# Designing a minibinder against an Hcy-binding domain-containing protein

The target is an Hcy-binding domain-containing protein from Eumetazoa.

Target sequence: MEGLLERLSSGVVVGDGGFVIALEKRGYVKGGPWTPEASVQYPEAVKQLHREFLRAGSDVMQTFTFYSSDDKLELGGSNVKGHFSCKEISRAACRNAREVADEGDALVAGSISQCPSYLEGKGKAVVQAQVREQVQAMVQHKVDFILAEFFHYVEEMEWAIEEARKSGLVVAASMSIGKWGDMAGVTPGQCAVRMAKAGAQVVGVNCKFDLDTSLNTIRMMKEGLDCEGLNTYLMVQPNGFHCPGIGKEGYFSCPEFPFAMEPRVVTRADVHKYAREAYNLGVRFIGGCCGFEAYHIRAIAEELAEERGKWPIASEKHETWGGGNKLSYVPYIRERVGKEYWSKLVPSSGRLGPPSHDYYPKPEED

Starting binder sequence: MVERAQKFYRLAKEFLKKNPVDPEIEFYFLEAVNETLFVGKGYILSSGFAAFIPREILRELVRKLKEFLRERGEEELAELL

Modelled complex:
């Protein structure tokens, strides 16, 4: 089985979609803490979501280990604190992801994330110890590569990359930042360079921002890498929600966050466009985060099927771009076919007026 | 700077030891404090994490944290709230 770097060099890797919000909507994750104990408590629910992404065309099964560091679990409330450890969650999550990955041709990414000890100012050694616990569990359960995701400070990310590289595994690193840079003001280009120099072989962004903001941030990262002569691979896994006028706080400032985001969900056509634009920018690891469901991953796999050399299993029943509508008995339905028709739509929730658009604070100019 | 963010977070944790709340509210409040430094003055009252905190509790926590910071000579941080 070819590893991550081999696949990136010869084609494209389709990531998976969002777990934490999807499992919250299904009743397996507590919204707010967003901790991943469902990997232990509800392994069949976690594996079912993995299978949906696998069938949709994902080349990666990311372990559901978001916010699993022991210092974060201490903040998870009465249902988590004292009941689950990083080691227990990681073991279960790796087993779940591996079981499903083995049903197909997917890699398992051992997902690690930022931890509270960094902001507490406890220092590099303490932060790296939290990372080490996460990585050791991933190594023990034979993940294919490490994915460090949802970092807001490049310094913490550098420390995490350094520690994860000691395992000998390939390290992919994605920060949750927009054009404004990390939360200390480091530009996206400098974030990419620092992640690459720390040893990440794939760099990019995940979560917090919509398709367009994420692609613009990646463009800045590519520019930074190019200026330094670095040939590091790029990845992008944005949120699947429309957020026009989004500011540097990301989708957190949407009045609908987190429990009413459904009217903002992007269409399959939006994702087709996003996937092609990402590929044309030079990104080779293309997936989604919160708001990306199986049908969005299917759209990525469909759009990039030529570059992947295969069609997603989930698309075998359906013609692309609504081609089956030609069989409708209703004349105006028969006309709703093809990329041209579906790509022009600006859909709504069916409610009067646009989605909520009064952010706080208002989006800022640079 | 990272040092300023770490200082703010640490002071907010110290404040919460003297003004204890449910652990979930503590998490939401600390996340909102960190975001306020990045986003700007007044954001804490409208943070997505702060939305999980009952409005009267949030206003009281913000008022008391502002006082706590001023008592410790942290006027710049207090003004962000």
């Amino acid at each position: 089985m070819e590893g991550l770097l081999e696949r990136l060099s010869s084609g494209v890797v389709v990531g998976d979609g969002g777990f934490v919000i999807a499992l919250e909507k299904r009743g397996y994750v507590k919204g707010g803490p967003w901790t991943p104990e469902a990997s232990v408590q509800y392994p069949e629910a976690v594996k079912q979501l993995h299978r949906e992404f696998l069938r949709a065309g994902s080349d990666v099964m990311q372990t559901f280990t978001f916010y699993s560091s022991d210092d974060k679990l201490e903040l998870g409330g009465s249902n988590v604190k004292g009941h689950f450890s990083c080691k227990e969650i990681s073991r279960a999550a790796c087993r779940n992801a591996r079981e499903v990955a083995d049903e197909g041709d997917a890699l398992v990414a051992g997902s690690i994330s930022q931890c509270p000890s960094y902001l507490e100012g406890k220092g590099k050694a303490v932060v790296q110890a939290q990372v080490r616990e996460q990585v050791q569990a991933m190594v023990q359960h034979k993940v294919d590569f490490i994915l460090a995701e949802f970092f807001h400070y490049v310094e913490e990310m550098e420390w995490a990359i350094e520690e994860a590289r000691k395992s000998g595994l390939v390290v992919a690193a994605s920060m949750s930042i927009g054009k404004w840079g990390d939360m200390a003001g480091v530009t996206p280009g400098q974030c990419a360079v620092r992640m690459a120099k720390a040893g990440a072989q794939v760099v990019g962004v995940n979560c917090k921002f919509d398709l367009d903001t994420s692609l613009n941030t990646i463009r800045m990262m590519k520019e930074g890498l190019d200026c330094e002569g670095l040939n590091t691979y790029l990845m992008v896994q944005p949120n699947g929600f429309h957020c026009p006028g989004i500011g540097k706080e990301g989708y957190f400032s949407c009045p609908e966050f987190p429990f009413a985001m459904e009217p903002r969900v992007v269409t399959r056509a939006d994702v087709h466009k996003y996937a092609r634009e990402a590929y044309n920018l030079g990104v080779r690891f293309i997936g989604g985060c919160c708001g990306f469901e199986a049908y969005h991953i299917r759209a990525i796999a469909e759009e990039l099927a030529e570059e992947r050399g295969k069609w997603p299993i989930a698309s075998e029943k359906h013609e692309t771009w609504g081609g089956g509508n030609k069989l409708s008995y209703v004349p105006y339905i028969r006309e709703r076919v093809g990329k041209e028709y579906w790509s022009k739509l600006v859909p709504s929730s069916g409610r009067l007026g646009p989605p909520s658009h009064d952010y706080y604070p208002k989006p800022e100019e640079d | 700077m990272v040092e300023r963010a770490q200082k703010f977070y640490r002071l907010a944790k110290e404040f919460l030891k003297k003004n204890p709340v449910d652990p979930e509210i503590e998490f939401y409040f600390l996340e909102a404090v960190n975001e306020t430094l990045f986003v700007g003055k007044g954001y804490i009252l409208s943070s997505g994490f702060a939305a999980f905190i009952p409005r009267e509790i949030l206003r009281e926590l913000v008022r008391k944290l502002k006082e706590f910071l001023r008592e410790r000579g942290e006027e710049e941080l207090a003004e962000l709230l």

All structures and binding changes described here are computed predictions, not measurements.

## 1. Phe38Arg

Is predicted binding to the target enhanced by Phe38Arg?

Result: No, it is diminished, and the starting design remains the reference, the best so far.

Phe38, in the binder's second helix, rests against target Met183 and Lys248 and makes a backbone hydrogen bond to that lysine. With arginine, the binder cannot be placed confidently. A positive charge is probably a poor substitute for a ring lying beside methionine and lysine.

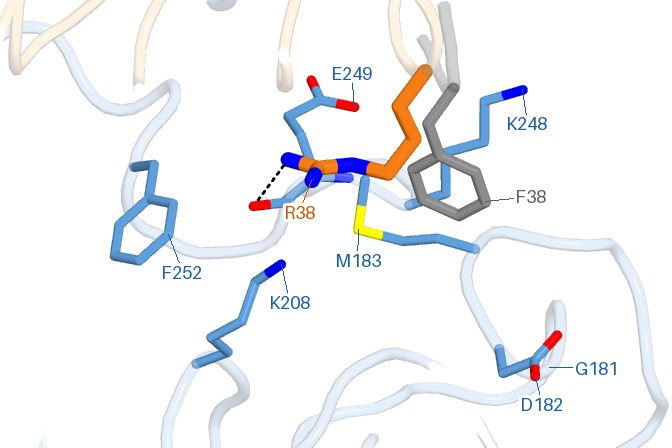
Phe38Arg, with the old side chain in gray, the new one in orange, and target residues including Met183 and Lys248 in blue. In every panel, a dashed line is a polar contact in that particular model; the text goes by what most predictions agree on, which may be fewer bonds.

## 2. Glu24Asp

Does Glu24Asp improve predicted binding, or is it a liability?

Result: It's a liability, so the reference stands.

Binder Glu24, in the second helix, forms a salt bridge with target Lys30. The aspartate design yields no reliable complex. Aspartate keeps the charge but is one carbon shorter, which suggests that reach matters here.

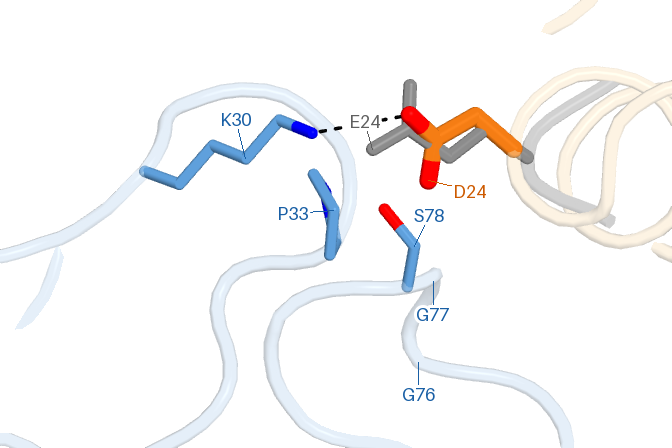
Glu24Asp with target Lys30, Pro33 and Gly77.

## 3. Gly42His

Should Gly42His be considered a downgrade from the reference?

Result: No, it is predicted to be essentially a lateral move, and it is not kept.

Gly42, in a binder loop, only grazes target Tyr360, and histidine finds no lasting partner. Elsewhere, binder Ala5 loses its contact with target Tyr153. The added side chain seems to contribute little.

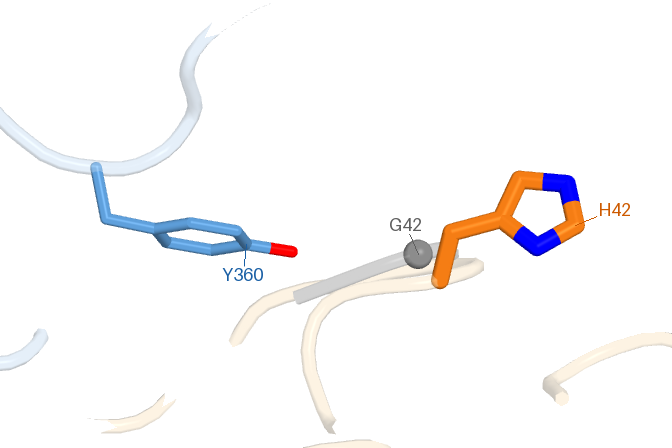
Gly42His with target Tyr360.

## 4. Gln6Phe

Is the Gln6Phe design likely to gain or lose affinity for the target?

Result: It is predicted to lose affinity, so Gln6 stays.

From the binder's first helix, Gln6 hydrogen-bonds to the backbone of target Tyr118 and touches Leu119 and Gly121. Phenylalanine leaves the binder's placement uncertain. Its ring cannot make that hydrogen bond and may be too bulky so near the target's backbone.

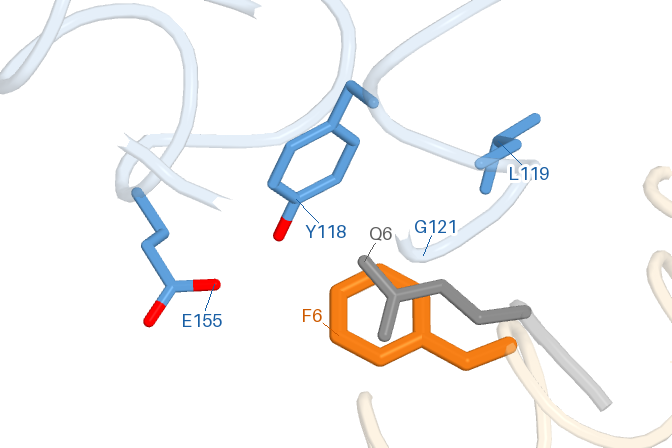
Gln6Phe with target Tyr118, Leu119 and Gly121.

## 5. Val39Arg

Is the predicted effect of Val39Arg on affinity enhancing, neutral or detrimental?

Result: Strongly detrimental, and the mutation is dropped.

Val39, in the binder's second helix, sits against target Glu249. Arginine might look like a natural partner for glutamate, yet no convincing complex emerges. Its length, or repulsion from the neighboring target Lys248, may outweigh any attraction.

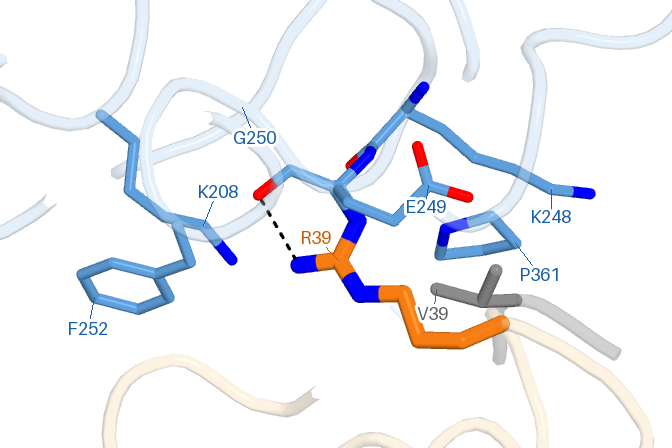
Val39Arg with target Lys208, Lys248, Glu249 and Phe252.

## 6. Lys13Val

Does Lys13Val enhance predicted binding to the target?

Result: No, it is essentially unaltered, and the reference stands.

Binder Lys13, in the first helix, lies against target Glu120 and forms a salt bridge with it. Valine makes no persistent contact, and binder Ala5 parts from target Tyr153. The bridge appears dispensable, as can happen when water competes for both charges.

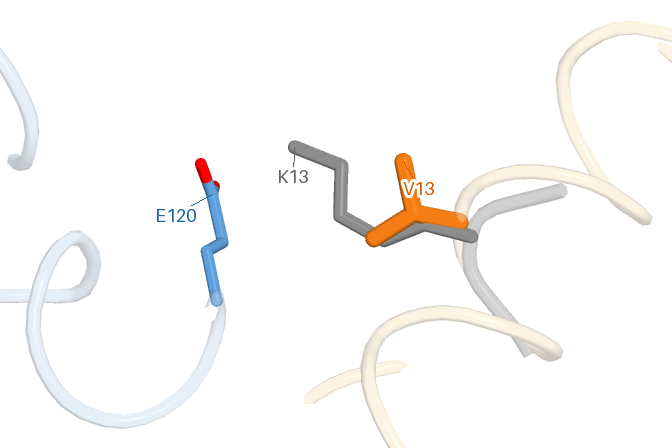
Lys13Val with target Glu120.

## 7. Phe52Trp

Is Phe52Trp expected to improve binding or to be a liability?

Result: Neither; it's neutral and is not carried forward.

Binder loop residue Phe52 leans on target Pro258 and Phe259. Tryptophan keeps both and also reaches Gly31, Gly32 and Trp34. However, binder Tyr43 and Ser46 lose touch with target Tyr360, as does binder Ala5 with target Tyr153. The local gains and the losses elsewhere may cancel.

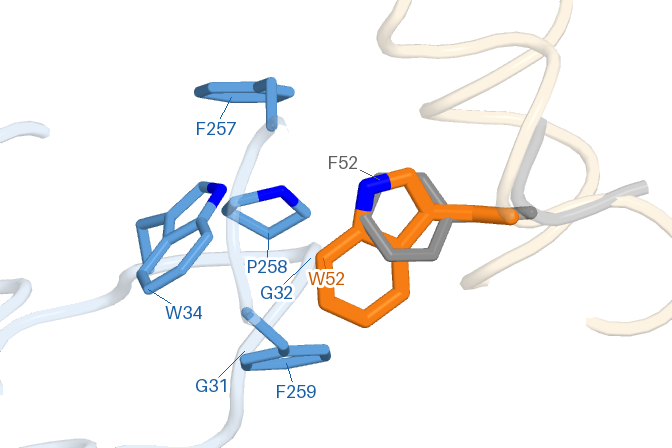
Phe52Trp with target Gly31, Gly32, Trp34, Pro258 and Phe259.

## 8. Phe38Glu

Would Phe38Glu count as a downgrade from the reference?

Result: Yes, a large predicted downgrade, so Phe38 stays.

Glutamate replaces the binder ring that meets target Met183 and Lys248, and the binder has no dependable position. Since both charges fare worse here, the site probably needs nonpolar surface, which can lie along methionine and the hydrocarbon stem of lysine.

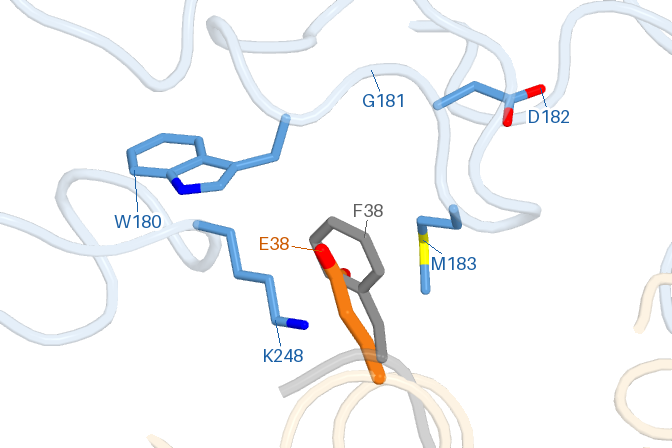
Phe38Glu with target Asp182, Met183 and Lys248.

## 9. Ala5Phe

Should we expect Ala5Phe to gain or lose affinity?

Result: A large loss is predicted, and the reference is unchanged.

Ala5, in the binder's first helix, touches target Tyr153. Phenylalanine could in principle stack on tyrosine, but the complex can no longer be modelled with confidence. Earlier designs lose the alanine contact at little cost, so crowding by the ring is the likelier cause.

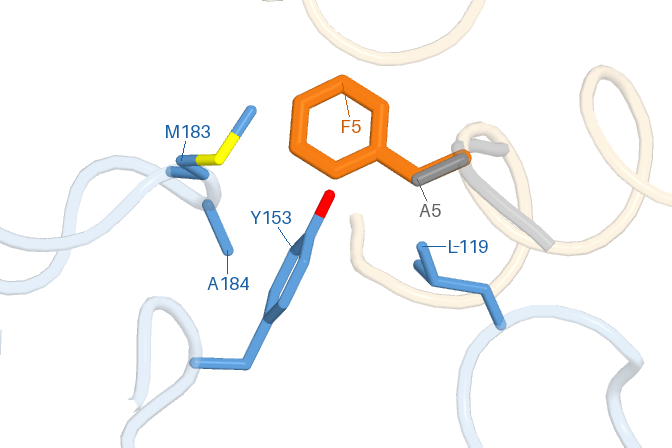
Ala5Phe with target Leu119, Tyr153 and Met183.

## 10. Tyr28Met

How would you classify the effect of Tyr28Met on predicted affinity: enhancing, neutral or detrimental?

Result: Enhancing. This design becomes the reference.

At this position in the binder's second helix, both tyrosine and methionine contact target Gly32. The changes lie elsewhere: binder Pro23 and Glu26 now meet target Leu75, and binder Phe52 reaches target Gly31, while binder Ala5 leaves target Tyr153. A slimmer, flexible side chain may let the helix settle more snugly.

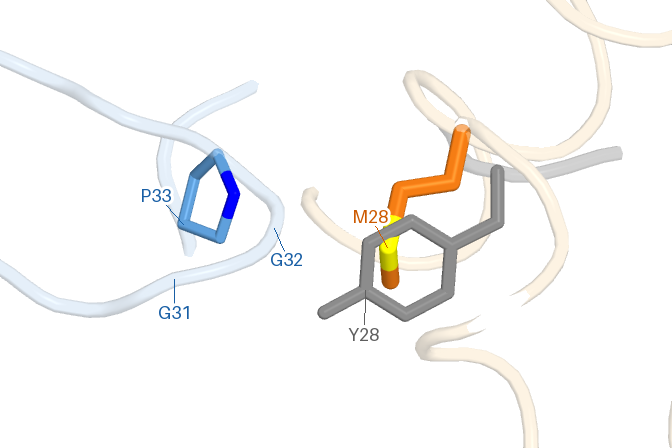
Tyr28Met with target Gly31, Gly32 and Pro33.

## 11. Ser46Val

Is predicted binding enhanced by adding Ser46Val?

Result: Yes, greatly enhanced. The reference now carries Tyr28Met/Ser46Val.

This binder loop position rests on target Tyr360 before and after, so the contacts alone do not explain the gain. Valine plausibly offers the aromatic ring a better nonpolar surface than serine does, and its branching may also steady the loop.

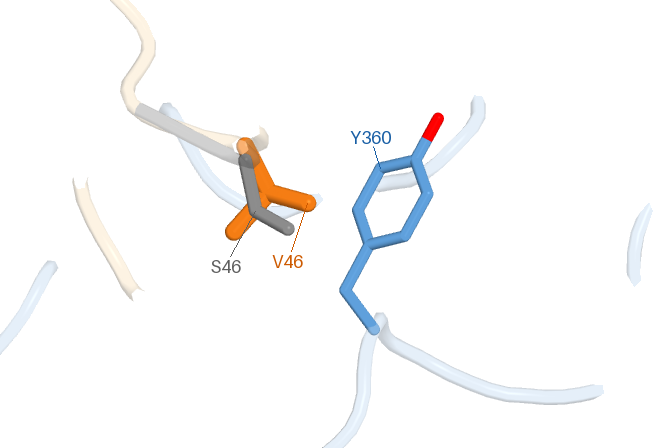
Ser46Val with target Tyr360.

## 12. Pro23Asp

Does Pro23Asp improve modelled binding, or is it a liability?

Result: It's a liability, so Pro23 is retained.

Pro23, early in the binder's second helix, contacts target Leu75 and Lys81. Aspartate keeps both and adds a salt bridge to Lys81, while binder Glu24 loses contact with target Gly77. Proline's rigidity and nonpolar ring may be worth more than the new charge pair.

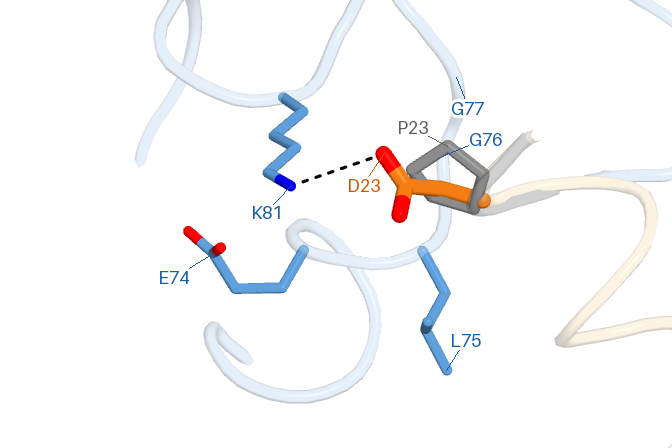
Pro23Asp with target Leu75, Gly77 and Lys81.

## 13. Phe38Glu with Tyr28Met/Ser46Val

Should Phe38Glu be considered a downgrade from the present reference?

Result: Yes, a large predicted downgrade, and it is again discarded.

In the reference, binder Phe38 still lies against target Met183 and Lys248, and with glutamate the docking again becomes uncertain. Improvements elsewhere apparently cannot compensate for replacing this ring with a charge.

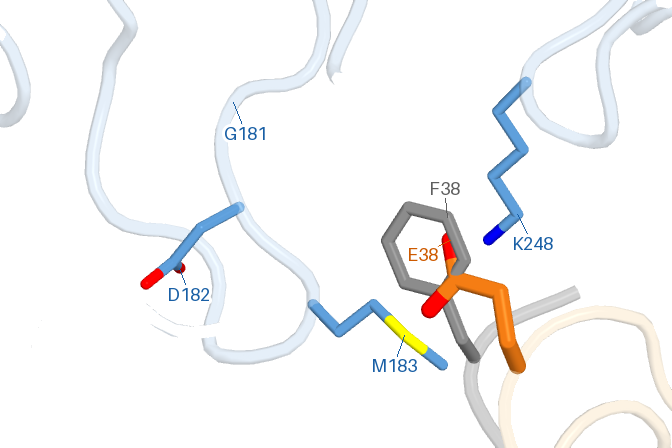
Phe38Glu with target Gly181, Asp182, Met183 and Lys248.

## 14. Phe49Ile

Is the Phe49Ile design likely to gain or lose affinity?

Result: It is expected to lose affinity, so the reference stands.

Both side chains at this binder loop position touch target Phe252, but isoleucine gives up the aromatic pairing. Binder Val39 gains contact with target Tyr360, while binder Glu35 comes up against the like-charged target Glu249. The missing ring, the repulsion or both could account for the loss.

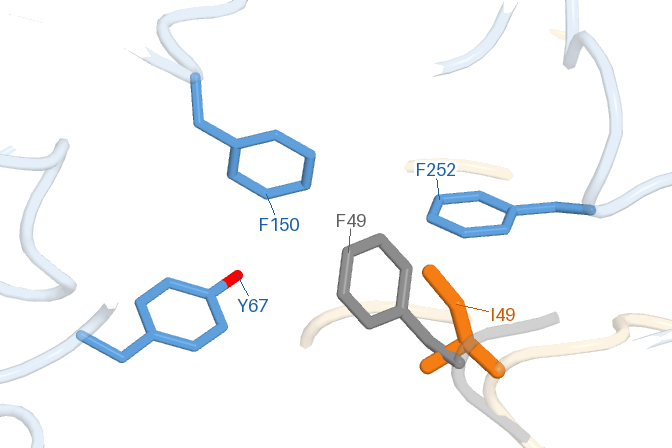
Phe49Ile with target Tyr67, Phe150 and Phe252.

## What this target wants from a binder

The best design is Tyr28Met/Ser46Val, which has a confidently modelled interface and is predicted to bind far better than the start.

Final sequence: MVERAQKFYRLAKEFLKKNPVDPEIEFMFLEAVNETLFVGKGYILVSGFAAFIPREILRELVRKLKEFLRERGEEELAELL

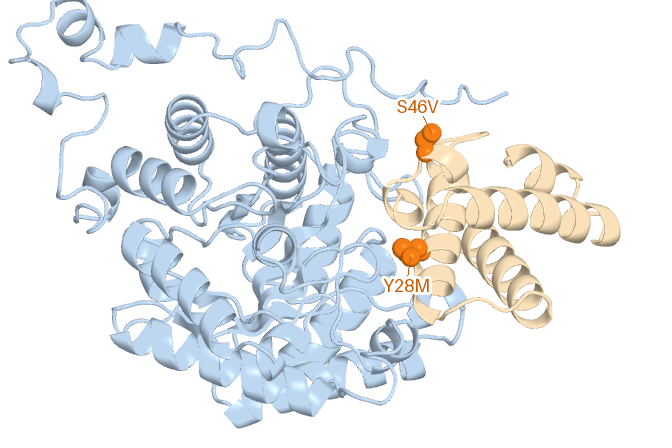
The final complex, with the target in pale blue, the binder in pale orange, and the Tyr28Met/Ser46Val side chains as orange spheres.

The predictions favor nonpolar binder side chains of the right shape: Phe38 against target Met183 and Lys248, Phe49 against target Phe252, Val46 on target Tyr360, and a flexible Met28 over target Gly32. Binder position 52, by target Pro258 and Phe259, accepts phenylalanine or tryptophan.

Among polar contacts, they favor keeping binder Gln6 for its hydrogen bond to the target Tyr118 backbone, and Glu24 for its reach to target Lys30. Binder positions 13 and 42 tolerate the substitutions tried.

They disfavor a charge at binder position 38, a bulky ring in place of Ala5, arginine in place of Val39, and aspartate in place of Pro23, even though that adds a salt bridge. Against this target, fit appears to matter more than simply adding contacts.